A phenylalanine at the end of a helix, with a leucine and a histidine just before it, marked the middle of the binding site on large ribosomal subunit protein uL23. The binder was an antibody Fv, made of a heavy-chain and a light-chain variable domain. All structures here came from modelling, and each effect on binding was predicted from them rather than measured.

Target sequence: MKKPTDRHPGDVLRRPLLTEKGTTLGEREASYLFEVAMSATKPEIKRAVEHLFQVRVERVGTQIVRGKYKRVGRNVGKRPNWKKAIVRLSEGEKIDFFAAS

Starting design: VH: QVQLVQSGAEVKKPGASVKVSCKASGYTFKTDRMNWVRQAPRQGLEWMGMILEYYGAPRYAQKFKDRVTMTRDTSTSTVYMELSSLRSEDTAVYYCARSTDGYPLVLLDEYWGQGTLVTVSS VL: DIVMTQTPLSLSVTPGQPASISCRSSESLLSSNGNNRLYWYLHKPGQPPQLLIYLASNRLSGVPDRFSGSGSGTDFTLKISRVEAEDVGVYYCMQNLRLPHTFGGGTKVEIK

A model of the two together, with the target as the first chain:
Amino acid sequence: MKKPTDRHPGDVLRRPLLTEKGTTLGEREASYLFEVAMSATKPEIKRAVEHLFQVRVERVGTQIVRGKYKRVGRNVGKRPNWKKAIVRLSEGEKIDFFAAS
Amino acid sequence: QVQLVQSGAEVKKPGASVKVSCKASGYTFKTDRMNWVRQAPRQGLEWMGMILEYYGAPRYAQKFKDRVTMTRDTSTSTVYMELSSLRSEDTAVYYCARSTDGYPLVLLDEYWGQGTLVTVSS
Amino acid sequence: DIVMTQTPLSLSVTPGQPASISCRSSESLLSSNGNNRLYWYLHKPGQPPQLLIYLASNRLSGVPDRFSGSGSGTDFTLKISRVEAEDVGVYYCMQNLRLPHTFGGGTKVEIK
Repeated sequence: MKKPTDRHPGDVLRRPLLTEKGTTLGEREASYLFEVAMSATKPEIKRAVEHLFQVRVERVGTQIVRGKYKRVGRNVGKRPNWKKAIVRLSEGEKIDFFAAS
Repeated sequence: QVQLVQSGAEVKKPGASVKVSCKASGYTFKTDRMNWVRQAPRQGLEWMGMILEYYGAPRYAQKFKDRVTMTRDTSTSTVYMELSSLRSEDTAVYYCARSTDGYPLVLLDEYWGQGTLVTVSS
Repeated sequence: DIVMTQTPLSLSVTPGQPASISCRSSESLLSSNGNNRLYWYLHKPGQPPQLLIYLASNRLSGVPDRFSGSGSGTDFTLKISRVEAEDVGVYYCMQNLRLPHTFGGGTKVEIK
């Protein structure tokens, strides 16, 4: 018997990436950026975004972003790698983050 | 525990707007939804839309799309619903309801405000 | 929009007797993860609606075990094994699979 094993959307989607570039992508291309769990798959991200925001997702892209090295004196530390998702919504769909009152 | 407290009853003229507030006490999760549901006299329940308390991102029923605005203020844990161009048929009790449901099935928390009567009369 | 049809419109029940309320949806409410996105509410006079059953068959904490939900796809049933005076009110089914979320027309339950 095969059932999808979905995590809660809050465990899949860590946070939206609400930079100036990310906001422009949303306005022009209905594409939105998220930090997601390292273990999250494209189908899982699609279902999480569709459920949480009640939109239709056309395509999901992911990439692993390497943590930057940080030098403090002689010591070098590395920030953890993290996973970035690029989520394109179907035509006519939009997410309005932080809508004004 | 969690409580939702709504603003008081309002009387409005046709063509005016009303803004109902819903203040939550307690903790808010990123996936918490605030729904707005109304009930006109002698009618059933009608869903108007929702907003995520953390992300915003409101979604509206098509019927209300051009007249309703839902917003939130995370610093005060308050969600607002504004309905414009009021008509007599908008006379109803307006409820906010917080819910979280997701994948997989988790403990469901659902809380309702006590309702706000909005009366629209000429 | 998913249309939710409840029957009957009203019930008059002798205390202690069972009651059964039907809800039929115009589309399947089964989500991709195998859950039926169907909810049962009781709306008592002077109170906000209260959730009784979530995801078709799960009782919310604090709801008496005389309430049970069943069904899948498009056909759902709420049963009350022994109706008590405190059960009087209007019962609604609701779906949240698709926007807009929609309620059934309601079933008024009264005591004879």

Residues are numbered sequentially along each chain, not by an antibody convention. At the start, the antibody's CDR-H2 loop lay against that phenylalanine, target F53. CDR-H1 reached target L52 and its neighbors, CDR-H3 ran along target D6 to P9, and CDR-L3 met target Q54. Each design was made from the best one so far, the incumbent, and compared with it. Mutations were carried forward only when a design replaced the incumbent.

## Design 1

Heavy-chain Y54W + light-chain L99E was predicted to be very harmful. The tyrosine had made no steady contact, whereas the leucine had rested against target Q54. The variant could not be placed confidently on the target, so its contacts were unknown. Trading a nonpolar contact for a partly buried charge may have been costly, but the bulkier tryptophan could also have contributed.

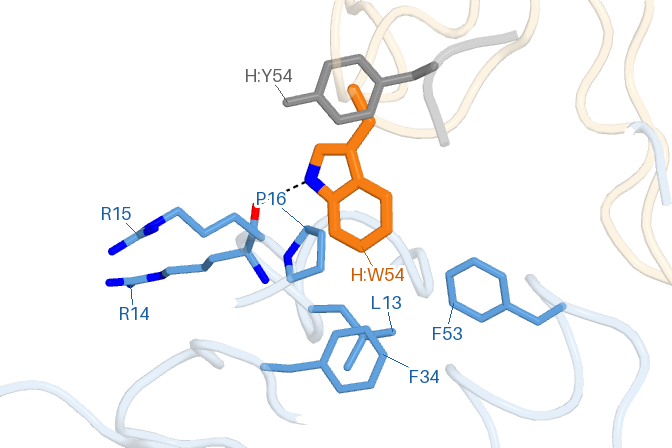
Heavy-chain Y54W, with the old side chain in gray, the new one in orange, and target L13 to P16, F34 and F53 in blue. Throughout, dashed lines are the polar contacts of just the one model drawn; the text follows the consensus of the predictions, so the two can differ.

## Design 2

Heavy-chain R59W + V106L was expected to reduce affinity. The arginine had hydrogen-bonded to the backbone of target F53 and Q54, while the valine had only grazed target H8. No reliable pose emerged. Tryptophan lacks arginine's flexible reach toward backbone carbonyls, a plausible cause, although the two mutations were not separated.

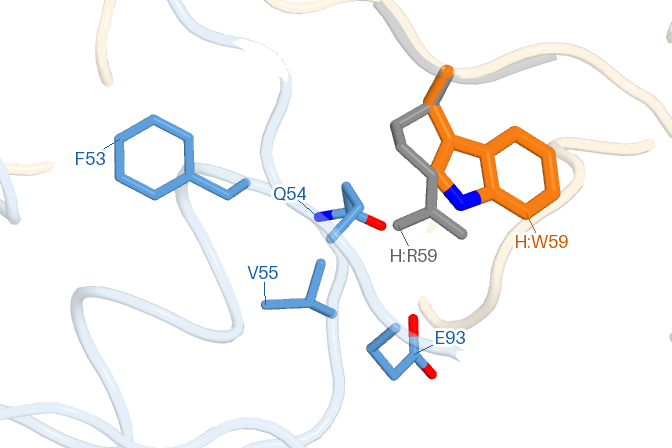
Heavy-chain R59W, overlaid on the earlier pose beside target F53, Q54, V55 and E93.

## Design 3

Together, heavy-chain Y103W + light-chain H101E were predicted to destabilize the complex severely. The tyrosine had lain against target D6, P9 and H51, with a main-chain hydrogen bond to target H8. The light-chain histidine had just brushed target Q54. The larger ring may have fitted poorly, but with the new arrangement uncertain, the added glutamate could not be excluded.

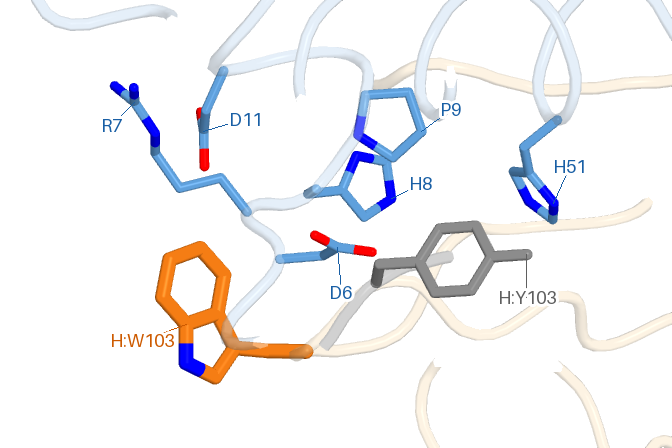
Heavy-chain Y103W, laid onto the earlier pose near target D6 to P9 and H51.

## Design 4

On its own, heavy-chain R33S was expected to reduce affinity sharply. This CDR-H1 arginine had donated hydrogen bonds to the backbone of target H51 and L52, and the variant had no convincing pose. Carbonyls at the end of a helix often lack partners and suit a positive donor. Serine was probably too short to reach them.

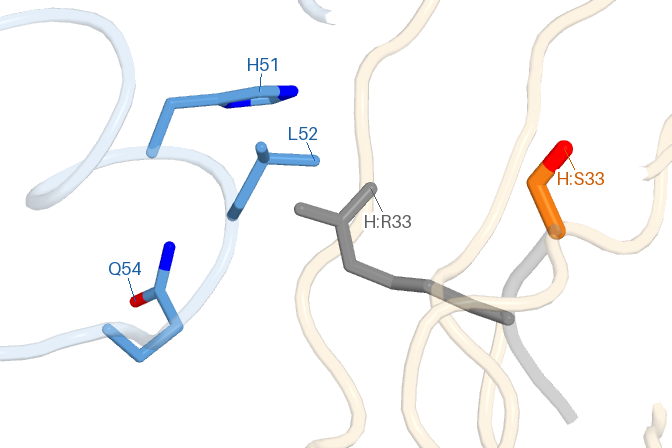
Heavy-chain R33S with target H51, L52 and Q54.

## Design 5

Heavy-chain T31S was predicted to be harmless but no improvement, and was not kept. Threonine had nestled against target H8 and L52, whereas serine hydrogen-bonded to that histidine. The new polar contact may have roughly repaid the packing lost with the methyl group.

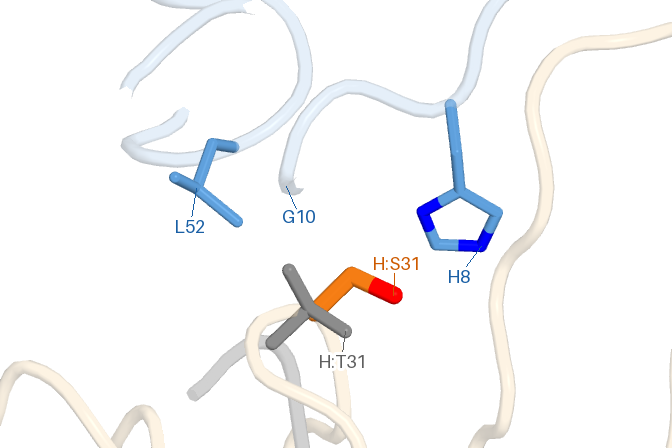
Heavy-chain T31S beside target H8, G10 and L52.

## Design 6

With light-chain L97R, affinity was expected to stay about the same, so the incumbent remained. The CDR-L3 leucine had only skimmed target Q54, and arginine found no lasting partner. A position so loosely engaged could apparently absorb a large change in chemistry.

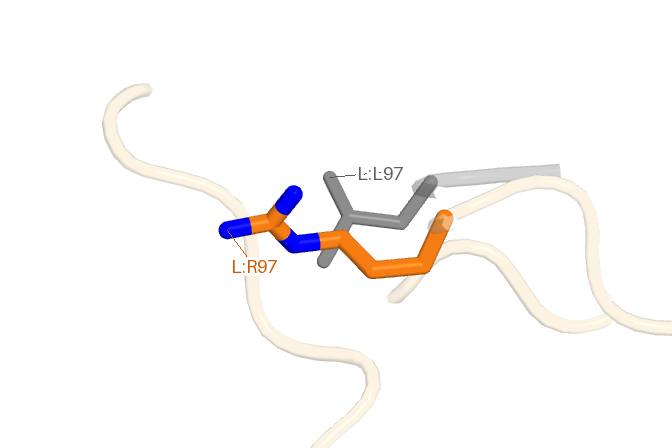
Light-chain L97R, with no target residue near enough to be drawn.

## Design 7

Heavy-chain Y55R was predicted to destabilize the complex greatly. The CDR-H2 tyrosine had sat among target P16, L52, F53 and F97, and no dependable pose was found for its replacement. This nonpolar patch probably needed a broad ring and offered little to compensate for stripping water from a charged group.

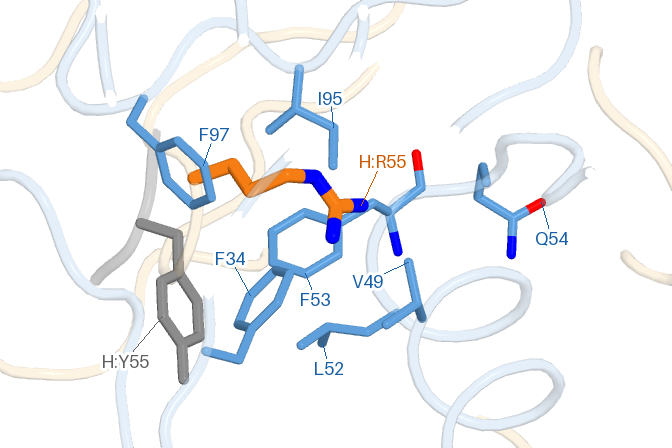
Heavy-chain Y55R, superposed on the earlier pose near target F34, L52, F53 and F97.

## Design 8

Heavy-chain Y55W + G102I was predicted to be helpful, and this design became the incumbent. Tryptophan kept the tyrosine's contacts with target P16, L52 and F53, gave up F97, and added L13, R14, R15 and F34. In CDR-H3, the glycine had lightly touched target H8 and H51, while isoleucine made no steady contact. The wider ring was the likelier source of the gain, though neither mutation was tested alone.

The surrounding interface shifted too. Heavy-chain R33 and L105 gained packing against target L52 and P9, respectively, and heavy-chain D101 gained a hydrogen bond to target H51. Heavy-chain M50, A57 and P58 lost their respective packing against target Q54, F53 and A99.

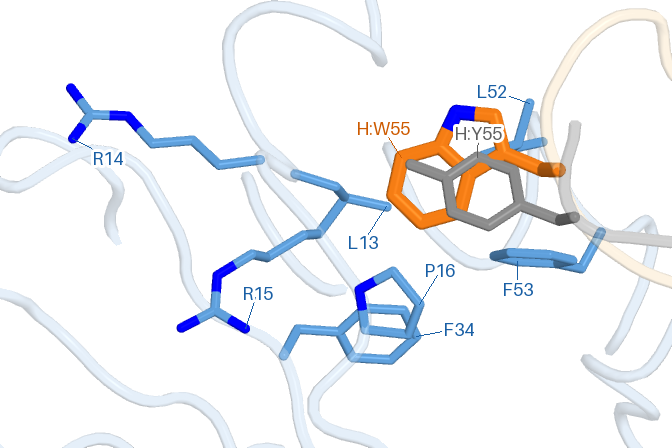
Heavy-chain Y55W among target L13 to P16, F34, L52 and F53.

## Design 9

Heavy-chain W55Y + R59Y was expected to reduce affinity steeply. It removed both the tryptophan spread across the patch around target P16 and the arginine bonded to the backbone of target F53, leaving no trustworthy pose. Tyrosine at heavy-chain position 55 had supported a pose in the starting design, so suspicion fell more on losing the arginine.

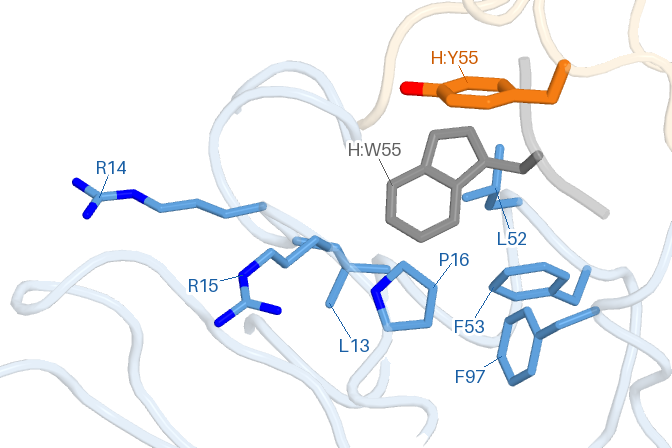
Heavy-chain W55Y, overlaid on the earlier pose with target L13 to P16, L52, F53 and F97.

## Design 10

The single mutation light-chain S32R was predicted to be highly harmful. In the incumbent, this CDR-L1 serine had hydrogen-bonded to target E50. Arginine might seem a natural partner for glutamate, yet the variant could not be positioned reliably. Its length, or repulsion from nearby target K46 and R47, may have outweighed any attraction.

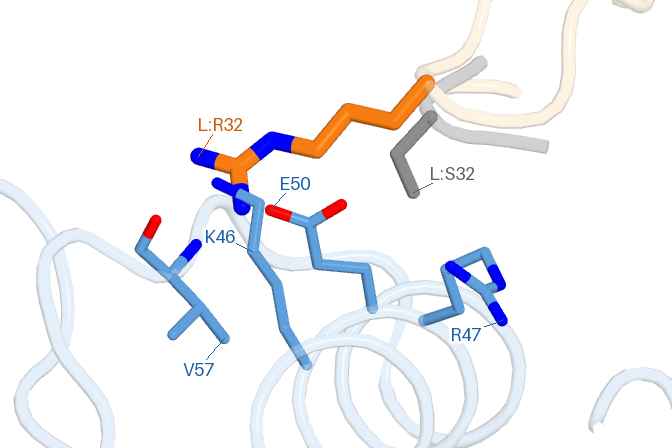
Light-chain S32R, laid onto the earlier pose beside target K46, R47, E50 and V57.

## Design 11

Heavy-chain L105I was predicted to destabilize the complex markedly. The CDR-H3 leucine had fitted against target P9, R47 and H51, while the isoleucine variant had no clear placement. These side chains are equal in size, but isoleucine branches closer to the backbone. That difference may have spoiled the fit or changed the loop's shape.

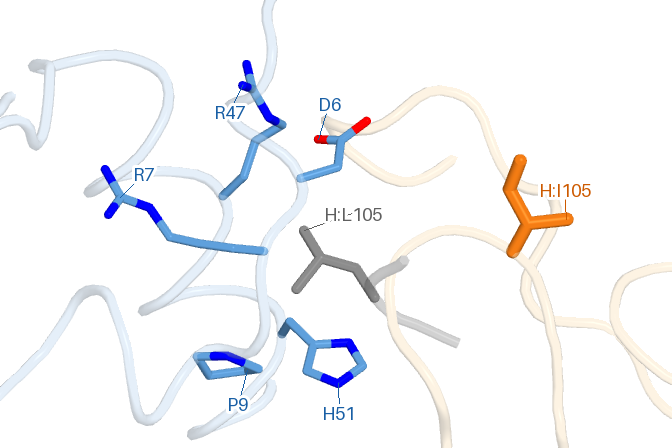
Heavy-chain L105I, superposed on the earlier pose near target D6, P9, R47 and H51.

## Design 12

Heavy-chain R59L was expected to reduce affinity greatly. Leucine's side chain could not replace the arginine's hydrogen bond to the backbone of target F53, and the pose became uncertain. Because this mutation came alone, it strengthened the inference from designs 2 and 9 that the position needed a long, positive hydrogen-bond donor.

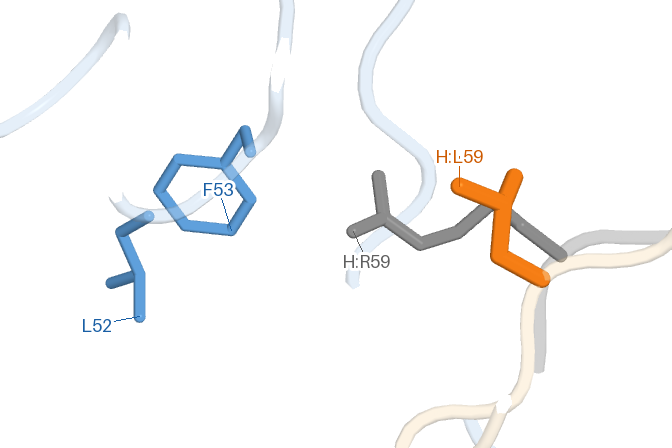
Heavy-chain R59L, overlaid on the earlier pose next to target L52 and F53.

## Design 13

The pair heavy-chain G56S + D101N was predicted to be very harmful. The glycine had made glancing contact with target D96 and F97. The aspartate had pressed against target H8, P9 and H51, hydrogen-bonding to the last. Asparagine has a similar shape without the charge, which may have mattered between two histidines. No credible pose was available to divide the blame.

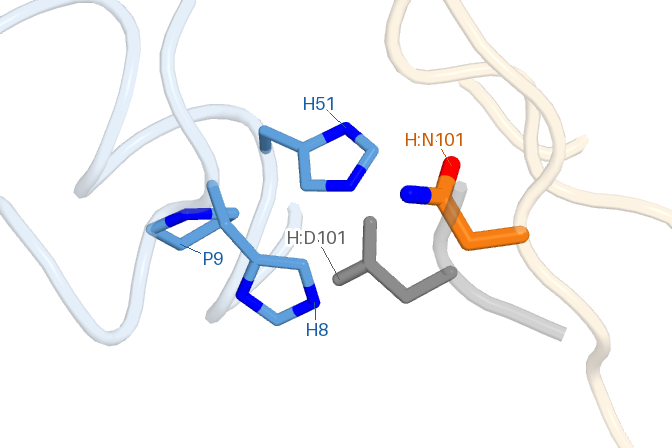
Heavy-chain D101N, laid onto the earlier pose with target H8, P9 and H51.

## Design 14

Heavy-chain R59I + D101N was predicted to destabilize the complex severely. It replaced both the arginine that held the backbone of target F53 and the aspartate bonded to target H51, and no new contacts could be assigned. Given design 12, losing the arginine could have been enough, so this result said little about asparagine itself.

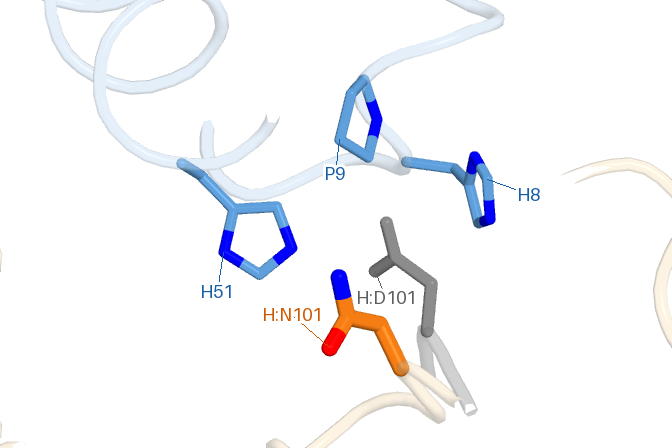
Target H8, P9 and H51 around heavy-chain D101N, superposed on the earlier pose.

## Design 15

In combination, heavy-chain M50L + L105V were expected to reduce affinity sharply. The methionine had scarcely reached target Q54, whereas the original leucine had contacted target P9, R47 and H51. The variant's placement was unresolved. Valine branches early, like the isoleucine of design 11, suggesting a similar problem of shape, though M50L may have added to it.

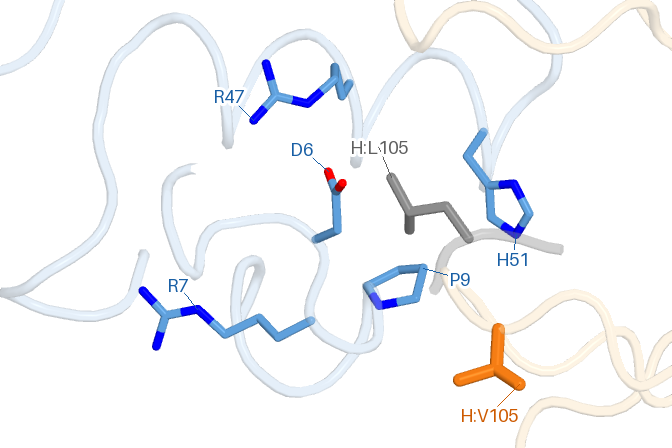
Heavy-chain L105V, overlaid on the earlier pose beside target D6, P9, R47 and H51.

## Design 16

Heavy-chain P58V was predicted to stabilize the complex and was carried forward. The CDR-H2 proline had no steady contact in the incumbent. Valine leaned against target D96 and formed a backbone-to-backbone hydrogen bond with it. Proline restricts the main chain and lacks an amide hydrogen, so replacing it probably helped the loop pair with this target strand.

Next door, heavy-chain R59 gained a hydrogen bond to the backbone of target Q54 and a salt bridge with target E93. A salt bridge between light-chain E27 and target R56 was lost.

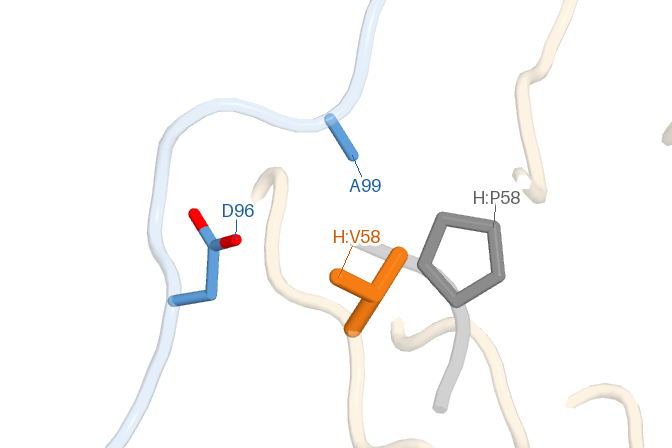
Heavy-chain P58V with target D96 and A99.

## Design 17

Heavy-chain D101E + light-chain H101K was predicted to be roughly neutral, and the incumbent stayed. Glutamate hydrogen-bonded to target H8 in place of H51. Lysine only brushed target Q54, where the histidine had both packed and hydrogen-bonded.

Heavy-chain R33 and light-chain N96 picked up hydrogen bonds to target Q54. Meanwhile, heavy-chain K30 lost its bonds to the backbone of target L13 and R14, and heavy-chain T31 lost its packing against target L52. Gains and losses appeared to cancel.

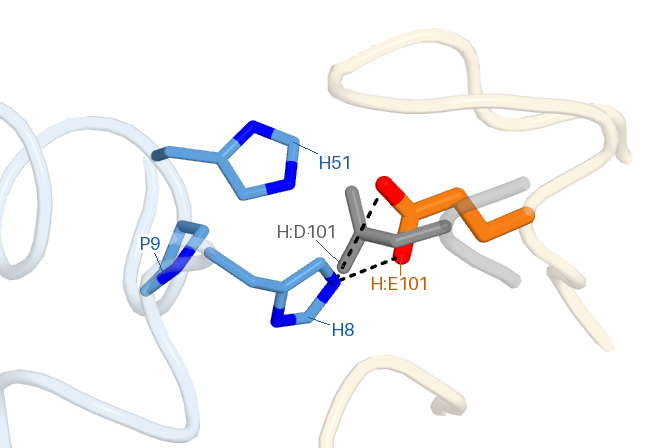
Heavy-chain D101E near target H8, P9 and H51.

## Design 18

Heavy-chain G56K + light-chain S32T was expected to enhance affinity, and both mutations were kept. The glycine had only skirted target D96 to F98. Lysine lay against target L18 and F98, probably using its long hydrocarbon stem, and made a main-chain hydrogen bond with the latter. Heavy-chain R59 lost its salt bridge with target E93.

The light-chain serine no longer had a steady contact in the incumbent, and threonine made none either. The contacts therefore pointed toward the lysine, although no design isolated it.

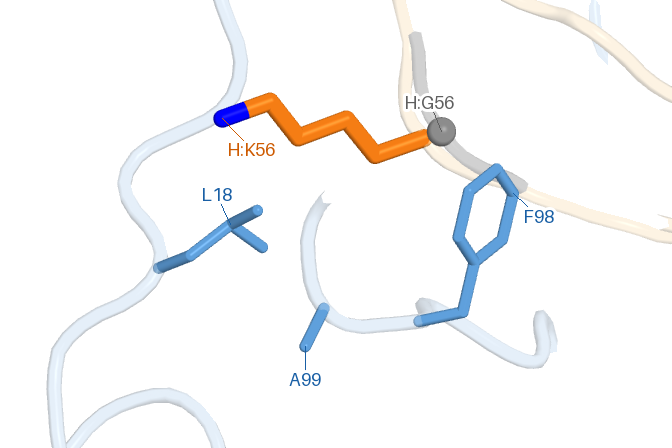
Heavy-chain G56K beside target L18, F98 and A99.

## The resulting design

Design 18 was the best overall, with a confidently modelled interface and predicted binding far better than that of the start. It carried heavy-chain Y55W + G56K + P58V + G102I and light-chain S32T.

Final design: VH: QVQLVQSGAEVKKPGASVKVSCKASGYTFKTDRMNWVRQAPRQGLEWMGMILEYWKAVRYAQKFKDRVTMTRDTSTSTVYMELSSLRSEDTAVYYCARSTDIYPLVLLDEYWGQGTLVTVSS VL: DIVMTQTPLSLSVTPGQPASISCRSSESLLSTNGNNRLYWYLHKPGQPPQLLIYLASNRLSGVPDRFSGSGSGTDFTLKISRVEAEDVGVYYCMQNLRLPHTFGGGTKVEIK

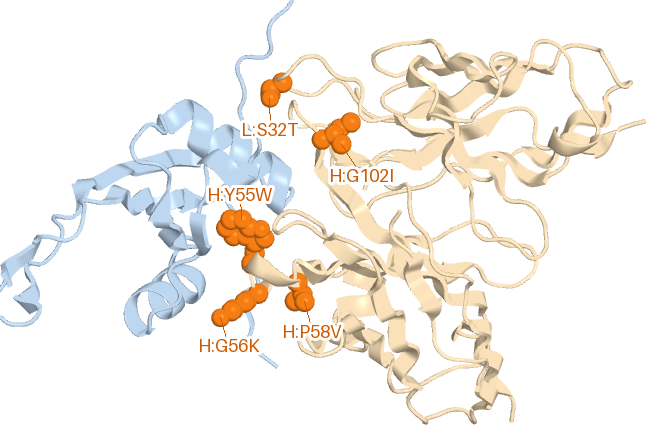
The whole final complex, with the target in pale blue, the binder in pale orange, and side chains that differ from the start as orange spheres.

## What the target wanted

The predictions favored an interface led by CDR-H2, with a large aromatic at heavy-chain position 55 covering target P16, F34, L52 and F53. In the best design this was tryptophan, and nearby heavy-chain K56 and V58 combined packing with backbone pairing along target D96 to F98. Arginines at heavy-chain 33 and 59 were favored for holding the backbone of target H51 to Q54. In CDR-H3, leucine suited position 105, and an acidic residue seemed to suit position 101 beside the target histidines, though that evidence came only from paired mutations. Light-chain L99 and H101 supported the edge at target Q54.

The predictions argued against replacing either arginine, putting arginine at heavy-chain 55 or light-chain 32, leaving proline at heavy-chain 58, or using an early-branching side chain at heavy-chain 105. Heavy-chain 31 and light-chain 97 each tolerated the one substitution tried, without any predicted gain.